# Reading a minibinder's interface with UPF0311 protein A2148_03545

The starting design is a helical, 86-residue minibinder that rests mainly through its third helix against the target, the bacterial UPF0311 protein A2148_03545.

Target sequence: MKTHSERRQTVADLNAEFLFEVSVDLEEPQQMGATPHGDRRIYYVKGGTFEGPKLKGEVLPGGGDWLLLRPDGAGELDVRGTMRTDDGHLIYTYYRGIIHLPPEAFQRALQGETLDPSEYYFRTAPVYETASEKYGWLNRIVAVAVGRFAPNWVGYKVYAIL

Starting design: MKKKNKLLKKEFLKEAQKIIDEFYKENPDPNSSKAQRKLAKKFVKLMKKFGIKMDVEKAHFLIFLADMYGISLSELMEKIWDARKN

Modelled complex:
Amino acid sequence: MKTHSERRQTVADLNAEFLFEVSVDLEEPQQMGATPHGDRRIYYVKGGTFEGPKLKGEVLPGGGDWLLLRPDGAGELDVRGTMRTDDGHLIYTYYRGIIHLPPEAFQRALQGETLDPSEYYFRTAPVYETASEKYGWLNRIVAVAVGRFAPNWVGYKVYAIL
Amino acid sequence: MKKKNKLLKKEFLKEAQKIIDEFYKENPDPNSSKAQRKLAKKFVKLMKKFGIKMDVEKAHFLIFLADMYGISLSELMEKIWDARKN
């Protein structure tokens, strides 16, 4: 997982650095059904972990995703949560994102093939907020994440835009 | 003529519907992960009977996706049949 060259990529004027990987266990969804806004589902965070070269710890319960499944087949994430580092610092995060499973990926899954995260679009833009001096650099970055999902679970690889 | 495949599909979907009907009777929260995994086990047994290989984890994931995308369990089983290999 961890080579410095694999965590840094450049496209023209864009540089990215791997920050950490997140694993989140979710409560059973609260399903509103088809509302005028779309299919609303709320997934509360049961807990989780995060780990990277600069920080690691746990994802606290009490956050959630107010997911909207749109009529065009895309899902809009709307997430808020709290992380706690292994040395006791609290970090607030919130983000929007998009998840979309193209028809050909669904077809492969119907044939019994394992669905690789690269076969669907799951991207978020997490914002971090902390009063920690040690982790205060998180307040001054733009981040992106690549997500993957399974029943009542979500995972992310999070990158800082340099 | 494709009479043999058409008859097999009809029988597969008929048996799938019996499993689906029983599932809703037994599970007041049918969208729970626990309920969906139990259903996946029953679907896998049925699929094996009709020569469709799929493990429980993959079947569970398909049930989860069907729920997320508003596809009925009956429609999912028809899609699985239609997408089967050989």

Binder helix 3 lays hydrophobic side chains across a target patch that includes L101, F106, L110, F149 and P151. Helix 4 also reaches target L110, while binder residues 31 to 33 meet target E28 and Q31.

All structures and effects on binding here are computational predictions, not measurements.

## Helix 4 and the target's helix

Binder R84, in helix 4, has no steady target contact. Is predicted binding lower or higher after R84Q?

Result: Higher, and R84Q is carried forward. The glutamine hydrogen-bonds to the backbone of target L110 and Q111 and rests against Q111. A shorter, neutral amide seems to suit this end of the target's helix.

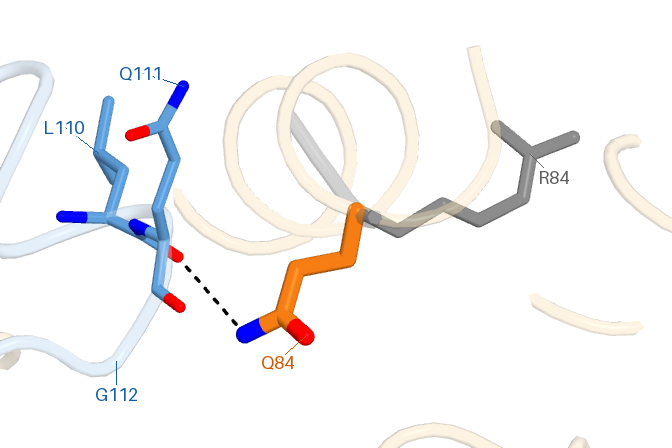
R84Q beside target L110, Q111 and G112, with the old side chain gray, the new one orange and target residues blue. Only one of the repeated predictions is pictured each time, with dashes for its possible hydrogen bonds; a bond that most other predictions lack is treated as absent in the text.

Neighboring binder A83 sits against target L110. Would A83K make the binder better?

Result: Probably not; it looks worse, and alanine stays. The lysine hydrogen-bonds to target Q107 and touches L110 and Q111, but binder Q84 stops resting against Q111. The longer side chain may disturb its neighbor's fit.

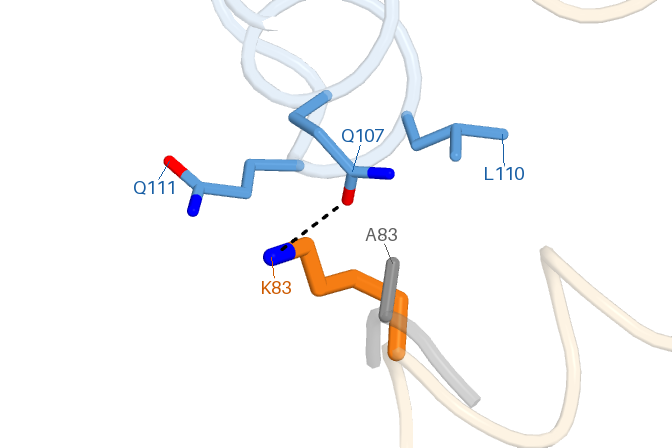
A83K with target Q107, L110 and Q111.

## Helix 3 and the following loop

Binder L62, in helix 3, touches target A109 and L110. Is it true that L62Y would leave predicted binding unaffected?

Result: No, binding is predicted to drop sharply, so leucine stays. Tyrosine keeps both contacts and hydrogen-bonds to the backbone of target A109 and G112. However, binder K58 loses packing against target G112 and T114, as does binder Q84 against target Q111, suggesting that the ring crowds this site.

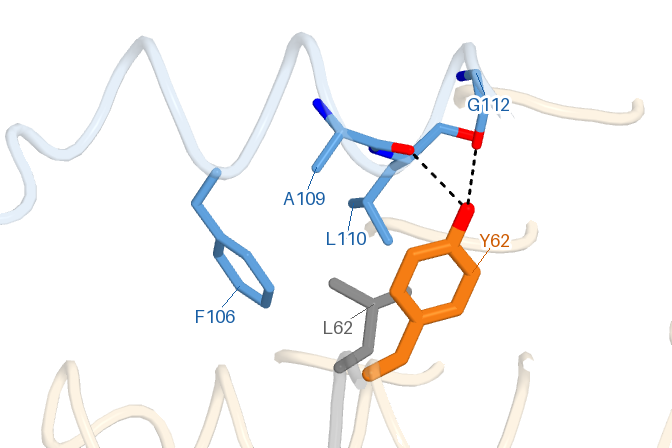
L62Y with target F106, A109, L110 and G112.

Farther along helix 3, binder M68 leans on target L69. Is the M68W mutant predicted to bind worse than the best design so far?

Result: Yes, it is worse, and methionine remains. Tryptophan touches target L67, L69, G75, I99 and L101 and hydrogen-bonds to the backbone of G73. Among other shifts, binder L65 loses target F149, so making room for the large ring may cost more than it gains.

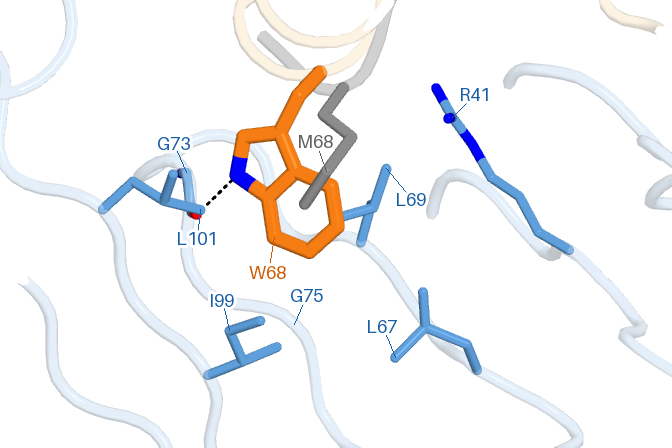
M68W with target R41, L67, L69, G73, G75, I99 and L101.

Binder L65, in the middle of helix 3, nestles among target L101, F106 and F149. Is predicted binding lower or higher after L65P?

Result: Far lower, and the mutation is discarded. Proline still touches target L101 and F106 but not F149, and binder D67 loses its backbone hydrogen bond with target R41. Proline lacks the amide hydrogen that helices rely on, so it probably distorts the main binding helix.

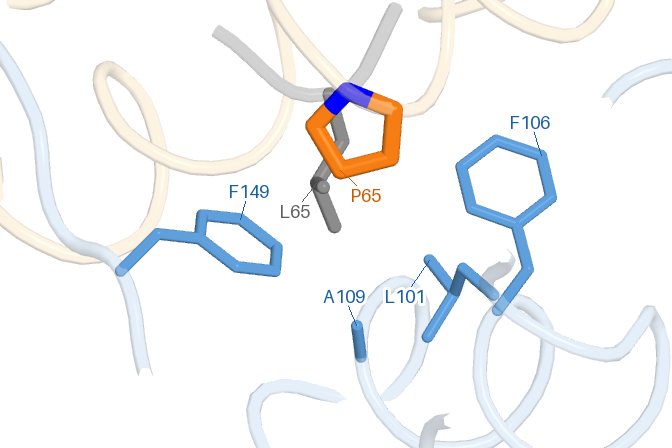
L65P with target L101, F106, A109 and F149.

In the loop after helix 3, binder I71 lies against target F106. Would I71D make the binder better?

Result: Probably not; it looks worse, so isoleucine is kept. Aspartate only grazes target F106, and a short, charged side chain is likely a poor partner for that nonpolar ring.

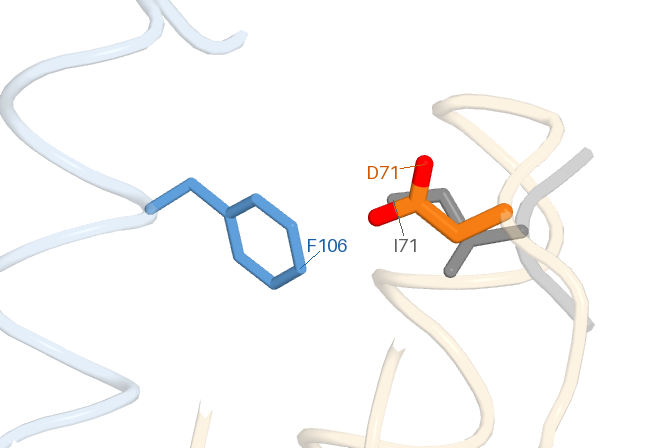
I71D with target F106.

Binder Y69, at the end of helix 3, touches target L101 and hydrogen-bonds to its backbone. Is it true that Y69M would leave predicted binding unaffected?

Result: No, binding is predicted to rise, and Y69M joins R84Q. Methionine trades target L101 for F106, while binder F64 gains contact with target A150. A flexible hydrophobic chain may settle into this patch well enough to outweigh the lost hydrogen bond.

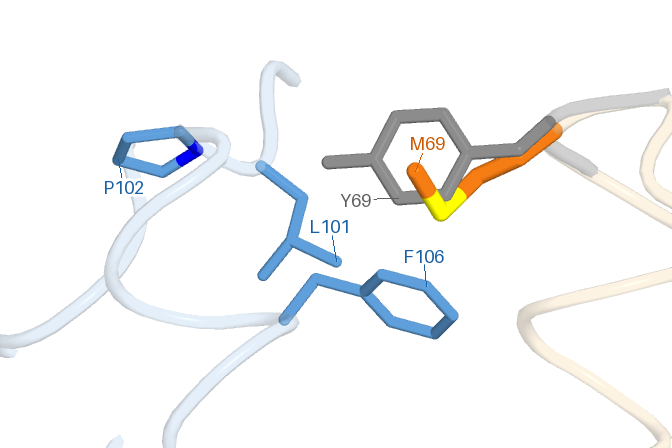
Y69M with target L101, P102 and F106.

## Helix 2 and the polar edge

Binder S33, at the start of helix 2, makes a backbone hydrogen bond with target E28. Is the S33T mutant predicted to bind worse than the best design so far?

Result: No, it is about equivalent, and serine stays. Threonine preserves that bond and adds hydrogen bonds to target E28 and N152. Such bonds may bring little net gain because they replace bonds to water.

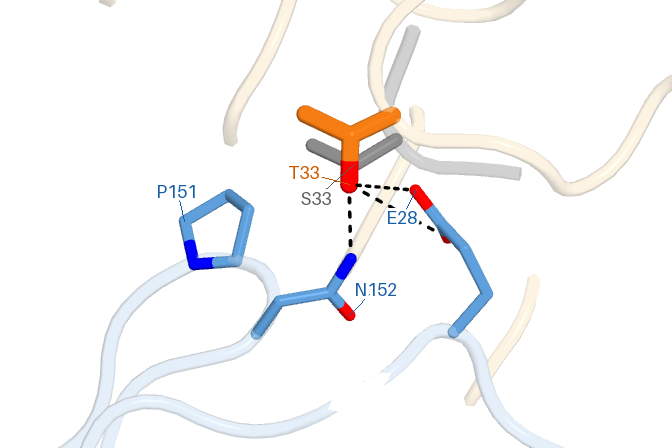
S33T with target E28, P151 and N152.

Binder F50, also in helix 2, makes no lasting contact with the target. Is predicted binding lower or higher after F50Y?

Result: Neither; it is essentially the same, and F50Y is not adopted. Tyrosine makes no lasting contact either, which likely explains the indifference, although binder Q84 loses its hydrogen bond to the backbone of target Q111.

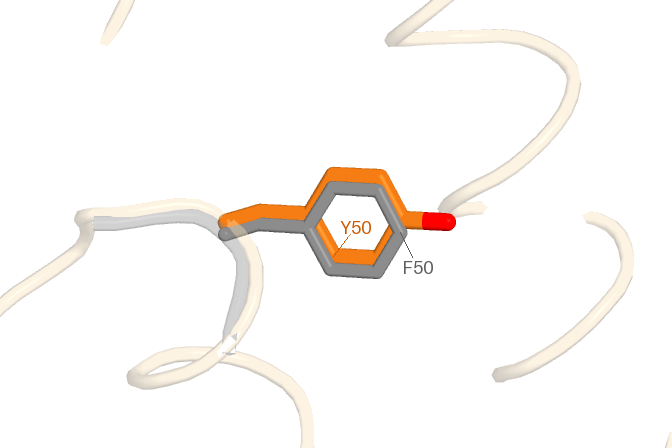
F50Y, with no target residue close enough to be drawn.

## Helix 4 beside target L110 and Q111

Binder Q84 hydrogen-bonds to the backbone of target L110 and Q111 and rests against Q111. Would Q84L make the binder better?

Result: Probably not; it looks worse, so glutamine remains. Leucine's side chain cannot form those bonds and only brushes target L110. With glutamine ahead of both arginine and leucine, this position appears to favor a hydrogen-bond donor of suitable length.

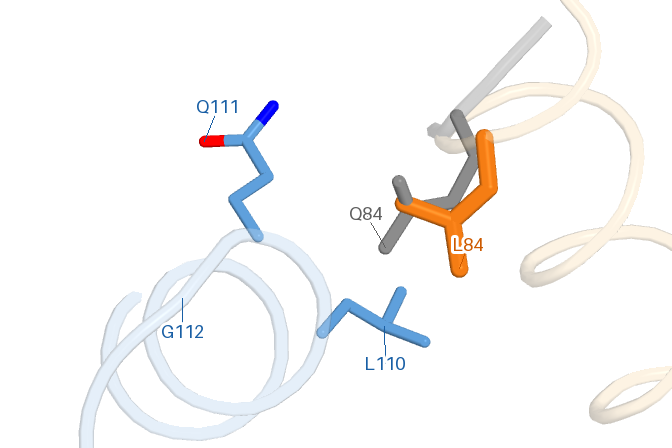
Q84L with target L110, Q111 and G112.

In the R84Q/Y69M design, binder A83 touches target L110 and Q111. Is it true that A83K would leave predicted binding unaffected here?

Result: No, binding is expected to drop, and alanine is retained. Lysine touches the same residues, but among several rearrangements binder Q84 loses its bond to the backbone of target L110, and binder F61 loses target F149. Added bulk again seems to unsettle existing contacts.

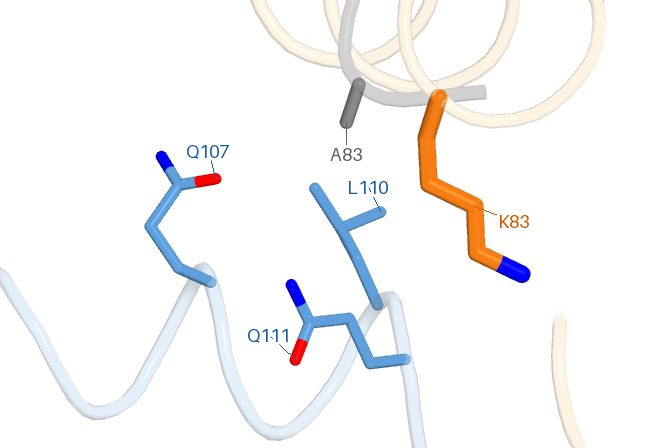
A83K beside target Q107, L110 and Q111.

## The helices flanking helix 3

Binder K45, within helix 2, has no stable contact with the target. Is the K45P mutant predicted to bind worse than the best design so far?

Result: No, it is better, and K45P is carried forward. Proline has no stable target contact either, though binder M54 now reaches target G112. A bend in helix 2 might reposition the following loop, but the contacts do not establish a cause.

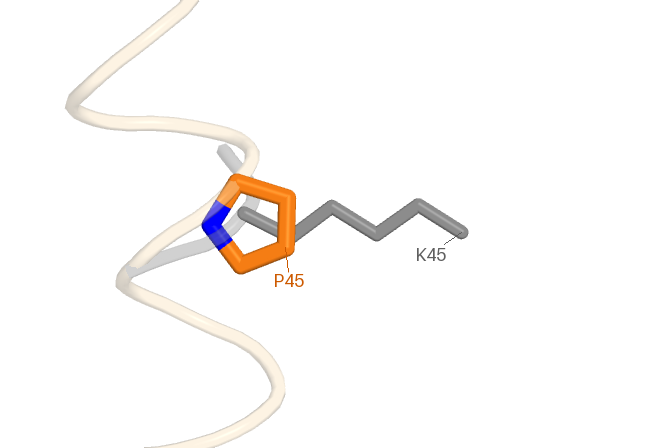
K45P, with no target residue near enough to be shown.

In the R84Q/Y69M/K45P design, binder A83 in helix 4 contacts target L110. Is predicted binding lower or higher after A83K?

Result: Far lower, so alanine stays. Lysine touches target L110 and Q111, but binder M54 loses target G112 and binder Q84 no longer lies against target Q111. Every A83K mutant costs binder Q84 a contact, consistent with crowding.

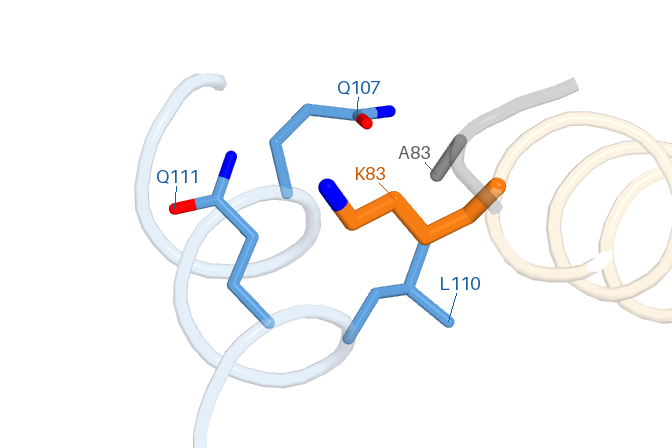
A83K near target Q107, L110 and Q111.

## Polar contacts around target E28 and R41

Binder S33 holds its backbone hydrogen bond with target E28. Would S33N make the binder better?

Result: Probably not; it looks worse, and serine is kept. Asparagine retains the bond and touches target N152, so the contacts do not explain the decline. Since threonine is tolerated, a small hydroxyl-bearing side chain may fit more easily.

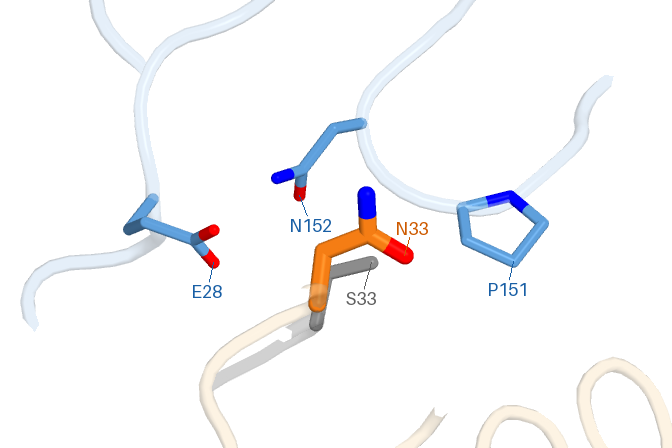
S33N with target E28, P151 and N152.

Binder D67, in helix 3, forms a salt bridge and a backbone hydrogen bond with target R41. Is it true that D67E would leave predicted binding unaffected?

Result: No, binding is predicted to drop, and aspartate remains. Glutamate keeps both interactions and hydrogen-bonds to target Q31, but binder N31 loses packing against Q31 and binder M68 loses target L69. With the charge unchanged, the extra length is the likely cause.

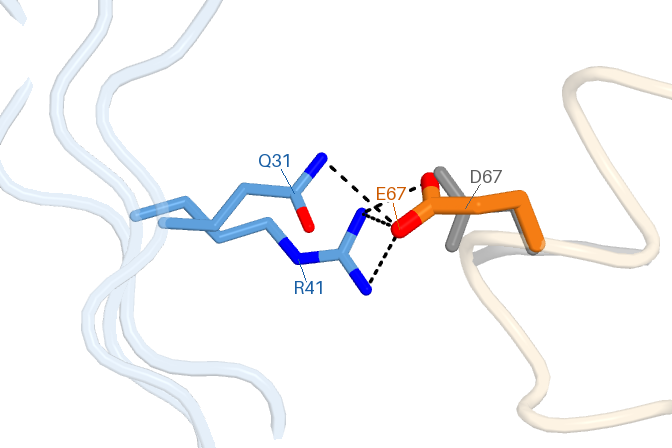
D67E with target Q31 and R41.

## The whole interface

The best design overall is R84Q/Y69M/K45P. It is predicted to bind far better than the starting design, and its interface is modelled with confidence.

Final design: MKKKNKLLKKEFLKEAQKIIDEFYKENPDPNSSKAQRKLAKKFVPLMKKFGIKMDVEKAHFLIFLADMMGISLSELMEKIWDAQKN

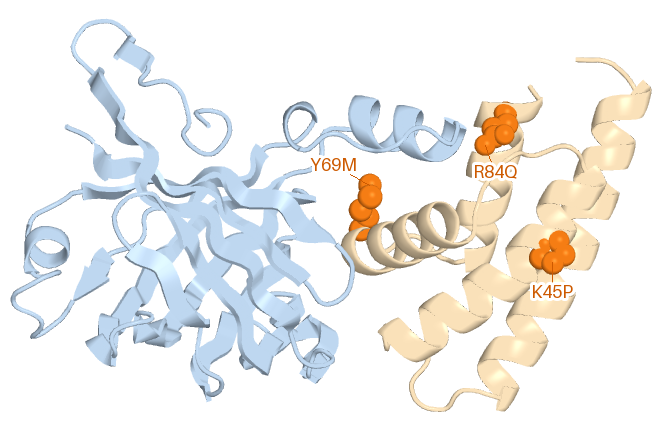
The final complex, with the target pale blue, the binder pale orange and side chains that differ from the start as orange spheres.

For this target, the predictions favor an unbroken helix 3 with a hydrophobic face. Binder F61, L62, F64, L65, M68 and M69, helped by I71 in the loop, cover the target surface around L69, L101, F106, L110 and F149. Flexible methionine is preferred to the aromatic alternatives tried at binder positions 68 and 69.

Around that face, they favor aspartate at binder position 67 for target R41, serine or threonine at 33 for target E28, a small alanine at 83, and glutamine at 84 for the backbone of target L110 and Q111. Proline at binder position 45 also helps, apparently indirectly.

They disfavor bulkier binder residues at 62, 68 and 83, proline at 65, aspartate at 71, leucine at 84, asparagine at 33 and a longer acid at 67. Several of these add contacts while losing others, so judge each mutation by its effect on the whole interface.